# Mutating a nanobody against a Spiroplasma nuclease

Our target was a putative pre-16S rRNA nuclease from Spiroplasma.

Target sequence: MAKYIGLDLGSKTVGIATSEGYFSNPKETIRFQEYNFLEAVNKLDIFLKKEGFEKIAIGYPKNMNGSTGERVEMVEEFIKIMLEQNLVIEEQIERVDERLTTRMAKQIMISADLSRKKQKENKDQLAAKLILETYLNSIK

Starting nanobody, numbered sequentially along the chain: QVQLVESGGGLVQPGRSLRLSCAASGYTISDRWVAWYRQAPGKQRELVASISRDGGAYYADSVKGRFTISRDNGKNTVYLQMNSLKPEDTAVYYCNVFAAKYWGQGTQVTVSS

Backbone model:
């Protein structure tokens, strides 16, 4: 049974979603000192070893015009750390264009009138869910 | 093999400055983020500052405005300029390229009157 993980990387959080068949469920948010991606990867490793997985779908936040920028550079560094620390091999990483998914997650929570704290917590996991759904739909 | 060697630490009075250096060998740092960490006795290692491959600098709140990270890719070296030092900055300072496997011995900074 294939288990897929969706990741939404921010400067101080990692939103995580897990698959159940072709369904994606928000799972948790890892928090770390802002820009301490080593802390982030170490915490993610604990989660991945407990959960198990076949592939990771990670959000790849290109600019709306399709170009890459600082956020993509951040994601690429995070991927390099995961590879160097043997959390994954290259074939297990799928980069998912998320130009709209993070925005959509925020809009859904604003429409639901959530508190500012709840919006932050739910935003990351919901974004990870949408990222993972995008990947799962691409392979059916 | 990645080797990162920290230097420039010492004993200084509060309010003084130190400049730490992190010289890399066996690895080219120009295409990586590089970070300074510190660890005080009995405490967990914490991030102090990081610098992206394009020179974007990020700082822990406790050191913003006092510390400056910079890089000289031609010398394969990263620096930490530490101004207005306080006793709470006392720690062993380490540099790292986010590959946790390669920690050096660090350089001791002691701020004491």
């Amino acid at each position: 049974m294939a288990k897929y993980i969706g990741l939404d990387l921010g400067s101080k959080t990692v939103g995580i979603a897990t698959s159940e068949g072709y369904f994606s469920n928000p799972k948790e948010t890892i928090r770390f000192q802002e820009y301490n991606f080593l802390e982030a990867v170490n915490k993610l490793d604990i989660f991945l070893k407990k959960e198990g997985f076949e592939k990771i779908a990670i959000g790849y936040p290109k600019n709306m015009n399709g170009s890459t920028g600082e956020r993509v550079e951040m994601v690429e560094e995070f991927i390099k750390i995961m590879l160097e620390q043997n959390l994954v091999i290259e074939e297990q990483i799928e980069r998912v264009d998320e130009r709209l998914t993070t925005r959509m997650a925020k809009q859904i929570m604003i429409s639901a009138d959530l508190s500012r704290k709840k919006q932050k917590e739910n935003k990351d996991q919901l974004a990870a869910k949408l990222i993972l759904e995008t990947y799962l739909n691409s392979i059916k | 093999q990645v080797q990162l060697v920290e230097s420039g630490g010492g004993l200084v009075q509060p309010g003084r400055s130190l400049r730490l250096s992190c010289a890399a060998s066996g690895y080219t740092i120009s295409d990586r983020w590089v970070a300074w960490y510190r660890q005080a006795p009995g405490k967990q290692r914490e991030l102090v500052a990081s610098i992206s491959r394009d020179g974007g600098a990020y700082y822990a709140d406790s050191v913003k405005g006092r510390f400056t990270i910079s890089r000289d890719n031609g010398k394969n070296t990263v620096y930490l300029q530490m101004n207005s030092l306080k006793p709470e900055d006392t720690a062993v300072y380490y540099c790292n390229v986010f590959a946790a496997k390669y920690w050096g011995q660090g350089t001791q900074v002691t701020v004491s009157s």

Nobody measured binding here; every structure and outcome you will see was computed.

## 1. D54Y/Y58L/N96W

The predicted effect of D54Y/Y58L/N96W on binding was strongly unfavorable. In the binder's CDR2, Asp54 had sat near the like-charged target Glu73, while Tyr58 had packed against target Tyr35 and hydrogen-bonded to target Glu70. Asn96, in CDR3, had only grazed target Leu38. The variant could not be placed reliably, and we couldn't single out a cause. We kept the starting design as the parent sequence, the one to beat.

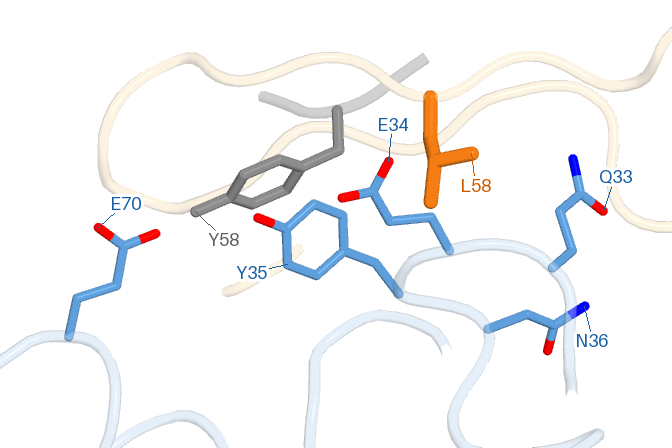
Y58L near target Tyr35 and Glu70, with the old side chain in gray, the new one in orange and target residues in blue. Only one of the repeated predictions is pictured each time, with dashes for its possible hydrogen bonds; the discussion ignores those that don't recur across predictions.

## 2. Y58I

Carrying Y58I, the binder was predicted to attach far less firmly, with no dependable pose, so we dropped it. Think about what tyrosine offered: a flat ring against target Tyr35 and a hydroxyl for target Glu70. Isoleucine is hydrophobic but has neither feature, and losing them plausibly undid the interface.

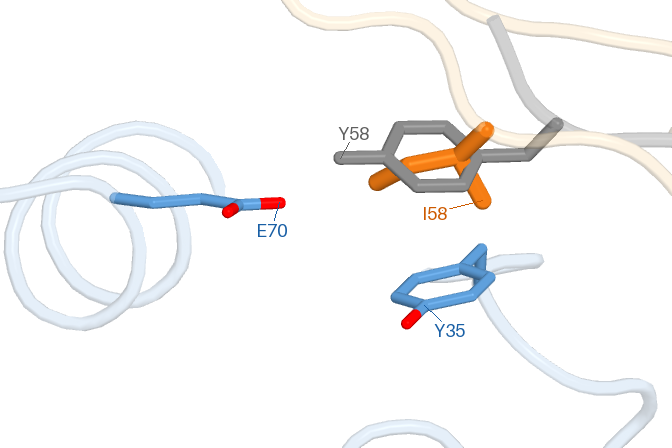
Y58I beside target Tyr35 and Glu70.

## 3. W33Y/F98Y

Modelled with the target, W33Y/F98Y looked like a much weaker binder and was discarded. The binder's Trp33, in CDR1, had covered target Phe37, Met74 and Glu77, and its Phe98, in CDR3, had rested on target Ile81. No convincing complex emerged. Perhaps the smaller ring at 33 covered too little, or the hydroxyl at 98 suited its greasy surroundings poorly.

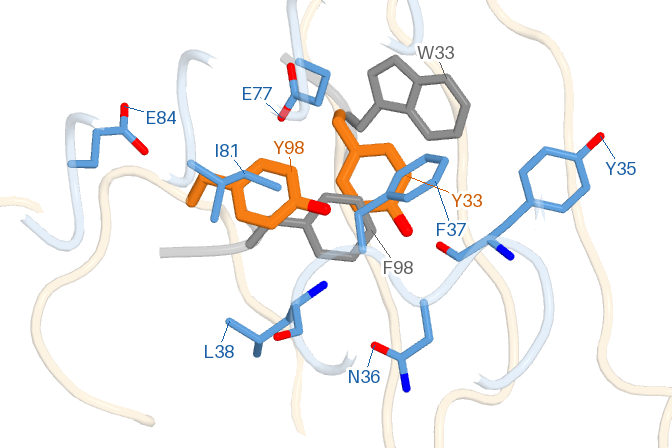
W33Y/F98Y laid onto the parent's pose, near target Phe37, Glu77 and Ile81.

## 4. N96T/A100L

For N96T/A100L, the computed effect on binding was very unfavorable. These CDR3 residues had been marginal, with Asn96 brushing target Leu38 and Ala100 brushing target Gln85. Yet the variant's position became uncertain, which such light contacts don't explain. The parent sequence stayed.

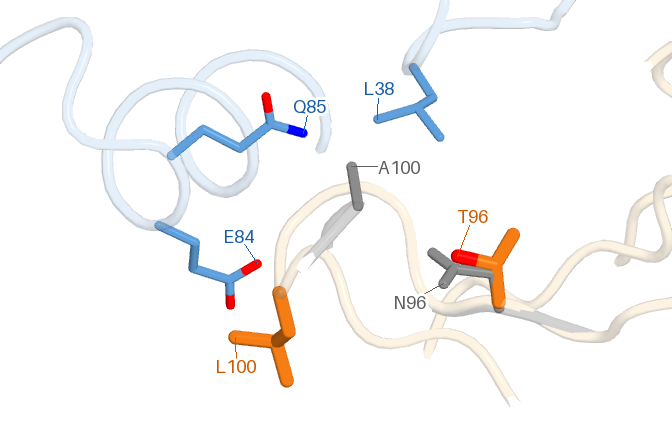
N96T/A100L laid onto the parent's pose, near target Leu38 and Gln85.

## 5. R32K/K101N

With R32K/K101N, the binder was expected to hold on much less firmly, and we set it aside. Its Arg32, in CDR1, had formed salt bridges with target Glu77 and Glu84 while lying against the like-charged target Lys80. Its Lys101, in CDR3, had hardly reached target Asn86. Lysine at 32 kept the positive charge, though with a different shape, and still no reliable pose appeared. We couldn't separate the two mutations' effects.

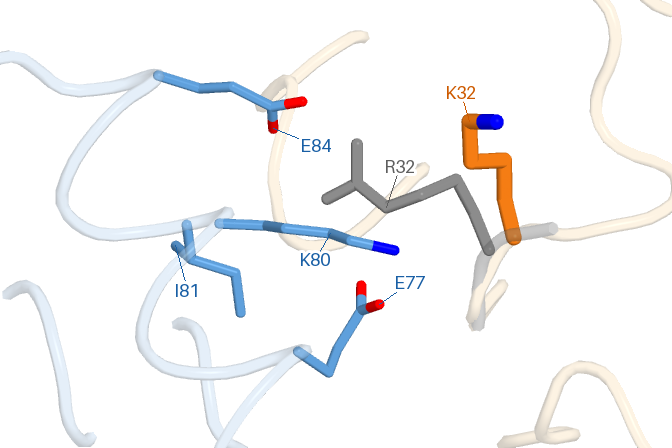
R32K laid onto the parent's pose, near target Glu77, Lys80 and Glu84.

## 6. D31W/D54Y/A100M

The modelled D31W/D54Y/A100M variant appeared to bind far more weakly and went no further. Binder Asp31, in CDR1, had skimmed target Lys80, Asp54 had been near target Glu73, and Ala100 had skimmed target Gln85. All three side chains grew, so crowding was possible, but without a trustworthy complex we couldn't check.

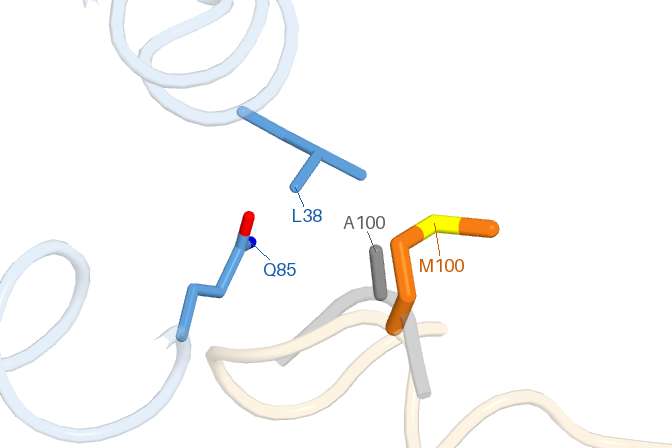
A100M laid onto the parent's pose, near target Leu38 and Gln85.

## 7. A100H

On its own, A100H had a sharply unfavorable predicted effect on binding. A polar ring replaced a methyl group that had scarcely met target Gln85, and the binder lost its well-defined placement. The old contact offered no explanation. We kept the alanine.

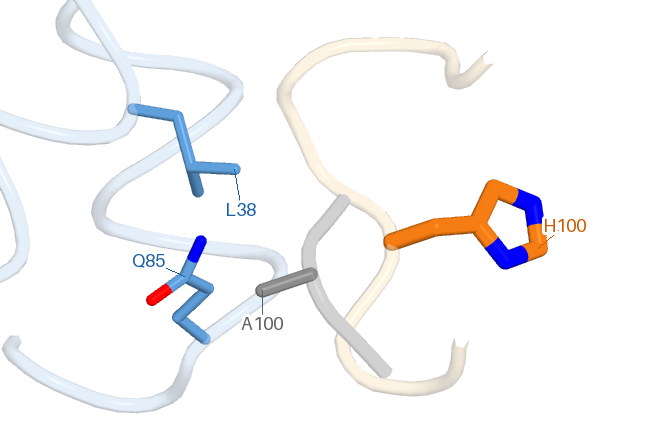
A100H laid onto the parent's pose, near target Leu38 and Gln85.

## 8. S50R/Y58L/F98Y

Carrying S50R/Y58L/F98Y, the binder was computed to attach far less firmly, and we rejected it. A long, charged arginine replaced CDR2's Ser50, which had just grazed target Tyr35. The binder also gave up the Tyr58 ring and hydroxyl, and gained a hydroxyl at 98, where it had packed on target Ile81. No clear pose resulted. Given step 2, losing Tyr58 may have been enough.

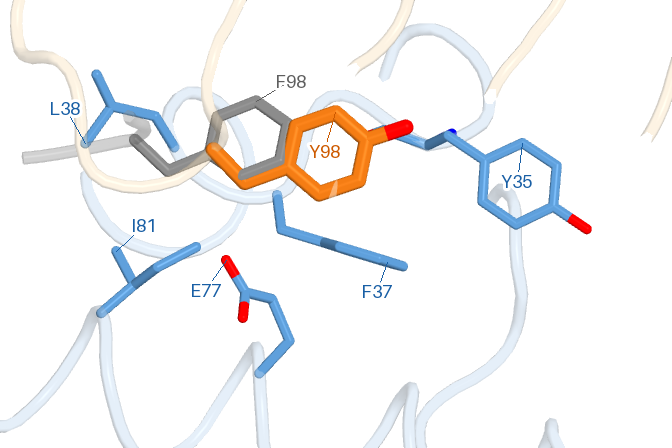
F98Y near target Phe37, Leu38 and Ile81.

## 9. Y27F

In the model, Y27F seemed a much weaker binder, so the parent sequence stood. Notice how little changed: one hydroxyl left a CDR1 residue that had only brushed target Glu84. The contacts don't tell us why the pose became unreliable. The starting complex may simply have been a fragile prediction.

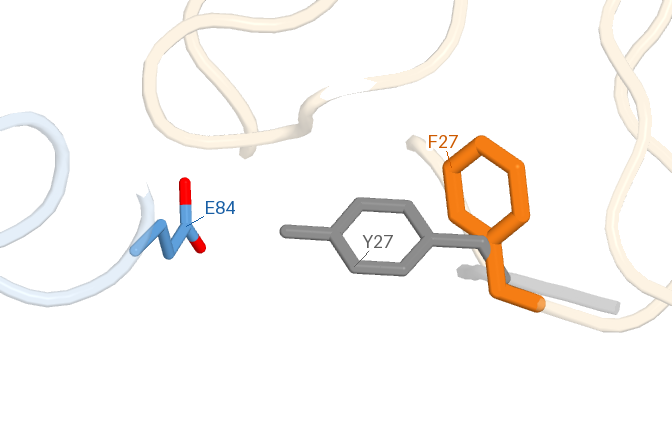
Y27F laid onto the parent's pose, beside target Glu84.

## 10. D54G/Y58D/A99P

The expected effect of D54G/Y58D/A99P on binding was heavily unfavorable, with no credible complex, and we discarded it. Glycine removed the binder's negative charge near target Glu73, but Asp58 introduced one where tyrosine had bonded to target Glu70. Proline restricted the CDR3 backbone where Ala99 had lightly touched target Glu84 and Gln85. Any of these could have contributed.

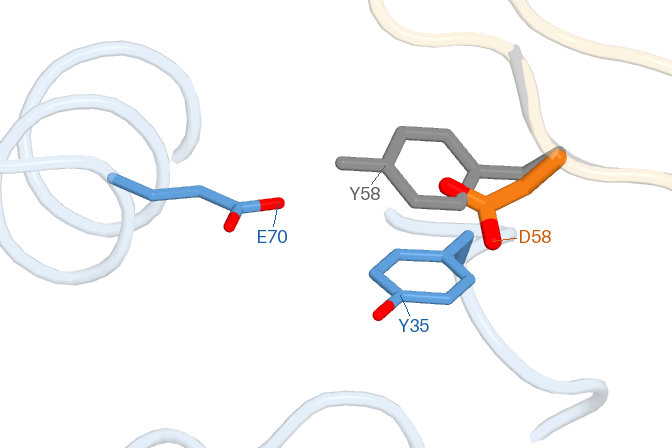
Y58D laid onto the parent's pose, near target Tyr35 and Glu70.

## 11. Y58D

With Y58D alone, the binder was predicted to hold far less firmly, and its position was again unresolved. Aspartate has no ring to lay against target Tyr35, and its charge would be expected to repel target Glu70. As with isoleucine, the simplest reading was that the site needed tyrosine's ring and hydroxyl, so we kept Tyr58.

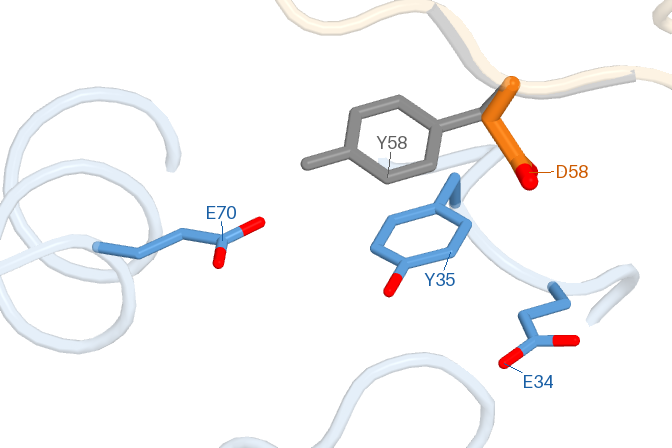
Y58D laid onto the parent's pose, near target Glu34, Tyr35 and Glu70.

## 12. Y58L/K101Q

The Y58L/K101Q variant, as modelled, looked far weaker as a binder and was not kept. Glutamine removed a charge that had barely reached target Asn86, while leucine could not reproduce Tyr58's contacts with target Tyr35 and Glu70. There was no dependable pose. Position 58 was the likelier cause, although this pair couldn't establish that.

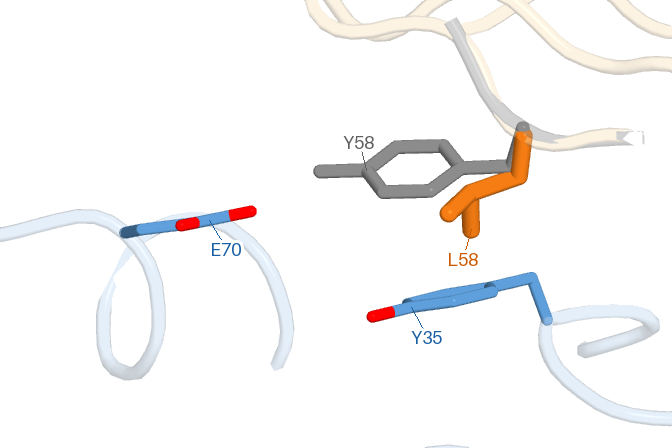
Y58L laid onto the parent's pose, near target Tyr35 and Glu70.

## 13. R32K/F98G

For R32K/F98G, the predicted effect on binding was strongly unfavorable. Lysine shortened the binder side chain that had bridged target Glu77 and Glu84, and glycine removed the one covering target Ile81. The complex became uncertain, possibly because that hydrophobic patch was left bare, though neither mutation was tested alone. We still had our original parent sequence.

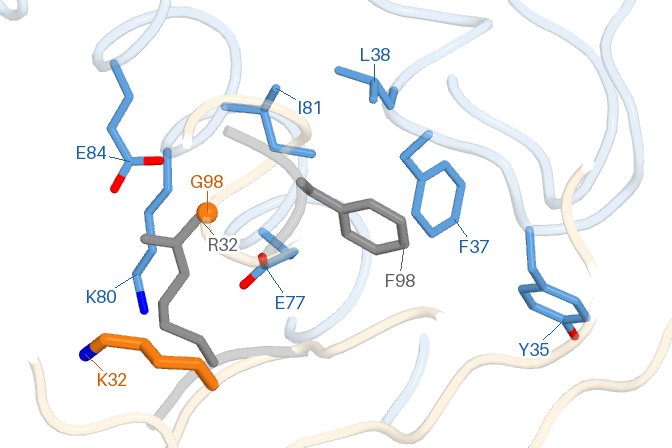
R32K/F98G laid onto the parent's pose, near target Glu77, Ile81 and Glu84.

## 14. G56K

Carrying G56K, the binder was predicted to attach more firmly. Gly56, in CDR2, had made no lasting contact with the target. The lysine packed against target Glu70 and formed a salt bridge with it. This was a single mutation, so it earned the credit, probably by bringing a positive charge to an acidic stretch of helix. The variant became the parent sequence.

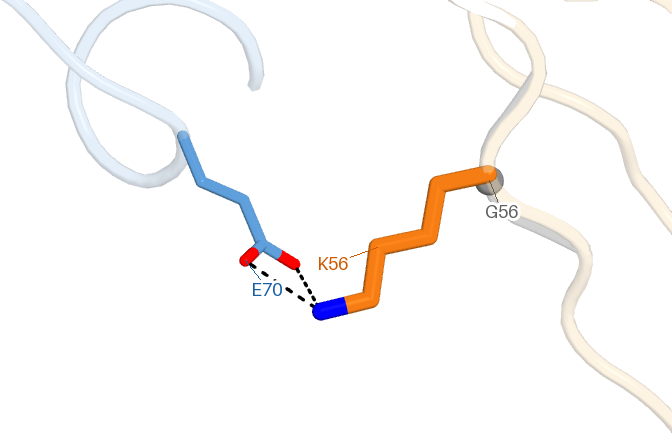
G56K beside target Glu70.

## 15. R32E/D54K/F98L

Modelled in complex, R32E/D54K/F98L seemed a stronger binder than the new parent. That may surprise you, because binder Arg32 had packed on target Glu77 and Lys80 and formed salt bridges with target Glu77 and Glu84, whereas Glu32 made no persistent contact. Leu98 kept only target Ile81, where Phe98 in this parent had also reached target Phe37 and Leu38. Meanwhile, Lys54 replaced the like-charge pairing with target Glu73 by packing and a backbone hydrogen bond.

The pose shifted too. Binder Ser52 gained a hydrogen bond to target Glu73, and binder Arg53 moved its salt bridge from target Glu73 to Glu77 and packed on target Lys80. Binder Asp31 lost a backbone hydrogen bond with target Lys80, and framework Tyr37 lost its packing on target Asn36. A better fit of CDR2 against the acidic helix may have outweighed the losses, but no one mutation could be credited. We carried all three forward.

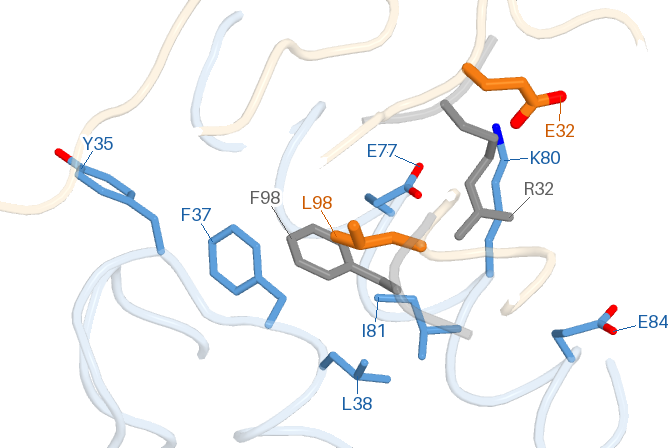
R32E/F98L near target Phe37, Glu77, Lys80, Ile81 and Glu84.

## 16. K54S/K101N

The computed effect of K54S/K101N on binding was favorable. Binder Ser54 kept the backbone hydrogen bond with target Glu73 and traded lysine's packing for another hydrogen bond to that glutamate. So position 54 apparently didn't need a positive charge; a small hydroxyl could serve. Binder Asn101 only grazed target Gln85, where lysine had packed, while binder Leu98 gained packing on target Glu77. The new hydrogen bond was a plausible cause, though not isolated. Both mutations joined the parent sequence.

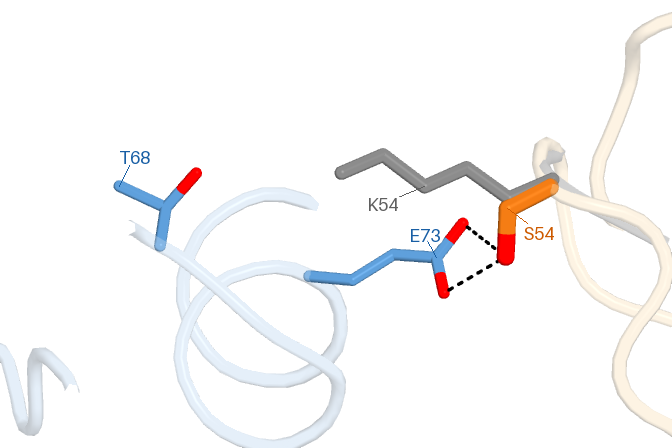
K54S near target Thr68 and Glu73.

## 17. D31N/A100I

With D31N/A100I, the binder was expected to attach about as firmly as before. Neither aspartate nor asparagine at 31 held a contact with the target, and both alanine and isoleucine at 100 merely brushed target Glu84. Set beside step 7, this suggested that tolerance at 100 depended on the side chain or on the rest of the design. We left the parent sequence unchanged.

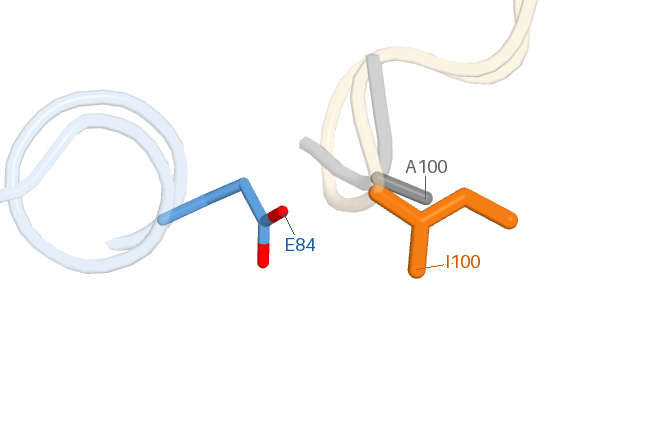
A100I beside target Glu84.

## What this target wants from a binder

The best design came from step 16 and differed from the start by R32E/D54S/G56K/F98L/K101N. It was predicted to bind far better, with a confidently modelled interface.

Final sequence: QVQLVESGGGLVQPGRSLRLSCAASGYTISDEWVAWYRQAPGKQRELVASISRSGKAYYADSVKGRFTISRDNGKNTVYLQMNSLKPEDTAVYYCNVLAANYWGQGTQVTVSS

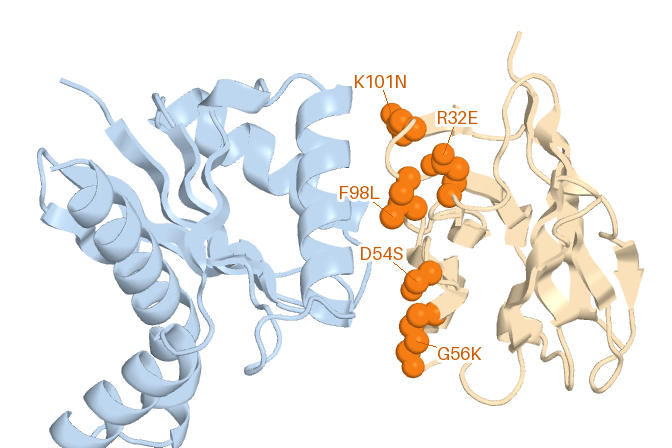
The whole final complex, with the target in pale blue, the binder in pale orange and side chains that differ from the start as orange spheres.

So what did the predictions favor? First, they favored hydrogen-bond donors and positive charge in CDR2, facing the target's acidic helix. Binder Ser52 and Ser54 bonded to target Glu73, and binder Arg53 formed a salt bridge with target Glu77. Lysine at 56 helped when introduced, although its bridge to target Glu70 was not among the final design's steady contacts.

Second, they favored aromatic and hydrophobic cover. Binder Tyr58 packed on target Tyr35, Glu70 and Met74 and hydrogen-bonded to Glu70. Binder Trp33 covered target Phe37, Glu73, Met74 and Glu77. In CDR3, Leu98 lay on target Glu77 and Ile81, while Ala99 made a backbone hydrogen bond with target Glu77 and packed on target Lys80. The framework took part as well, with Tyr37 and Leu47 holding the target's loop from Gln33 to Asn36, and Trp103 resting on target Leu38.

Above all, the predictions argued against replacing Tyr58, since every variant that did so fared far worse. More tentatively, as the evidence came from combined mutations, they argued against shrinking Trp33, putting glycine or tyrosine at 98, or leaving an acidic side chain at 54. The salt bridges of binder Arg32, impressive as they looked, were dispensable once the modelled pose shifted.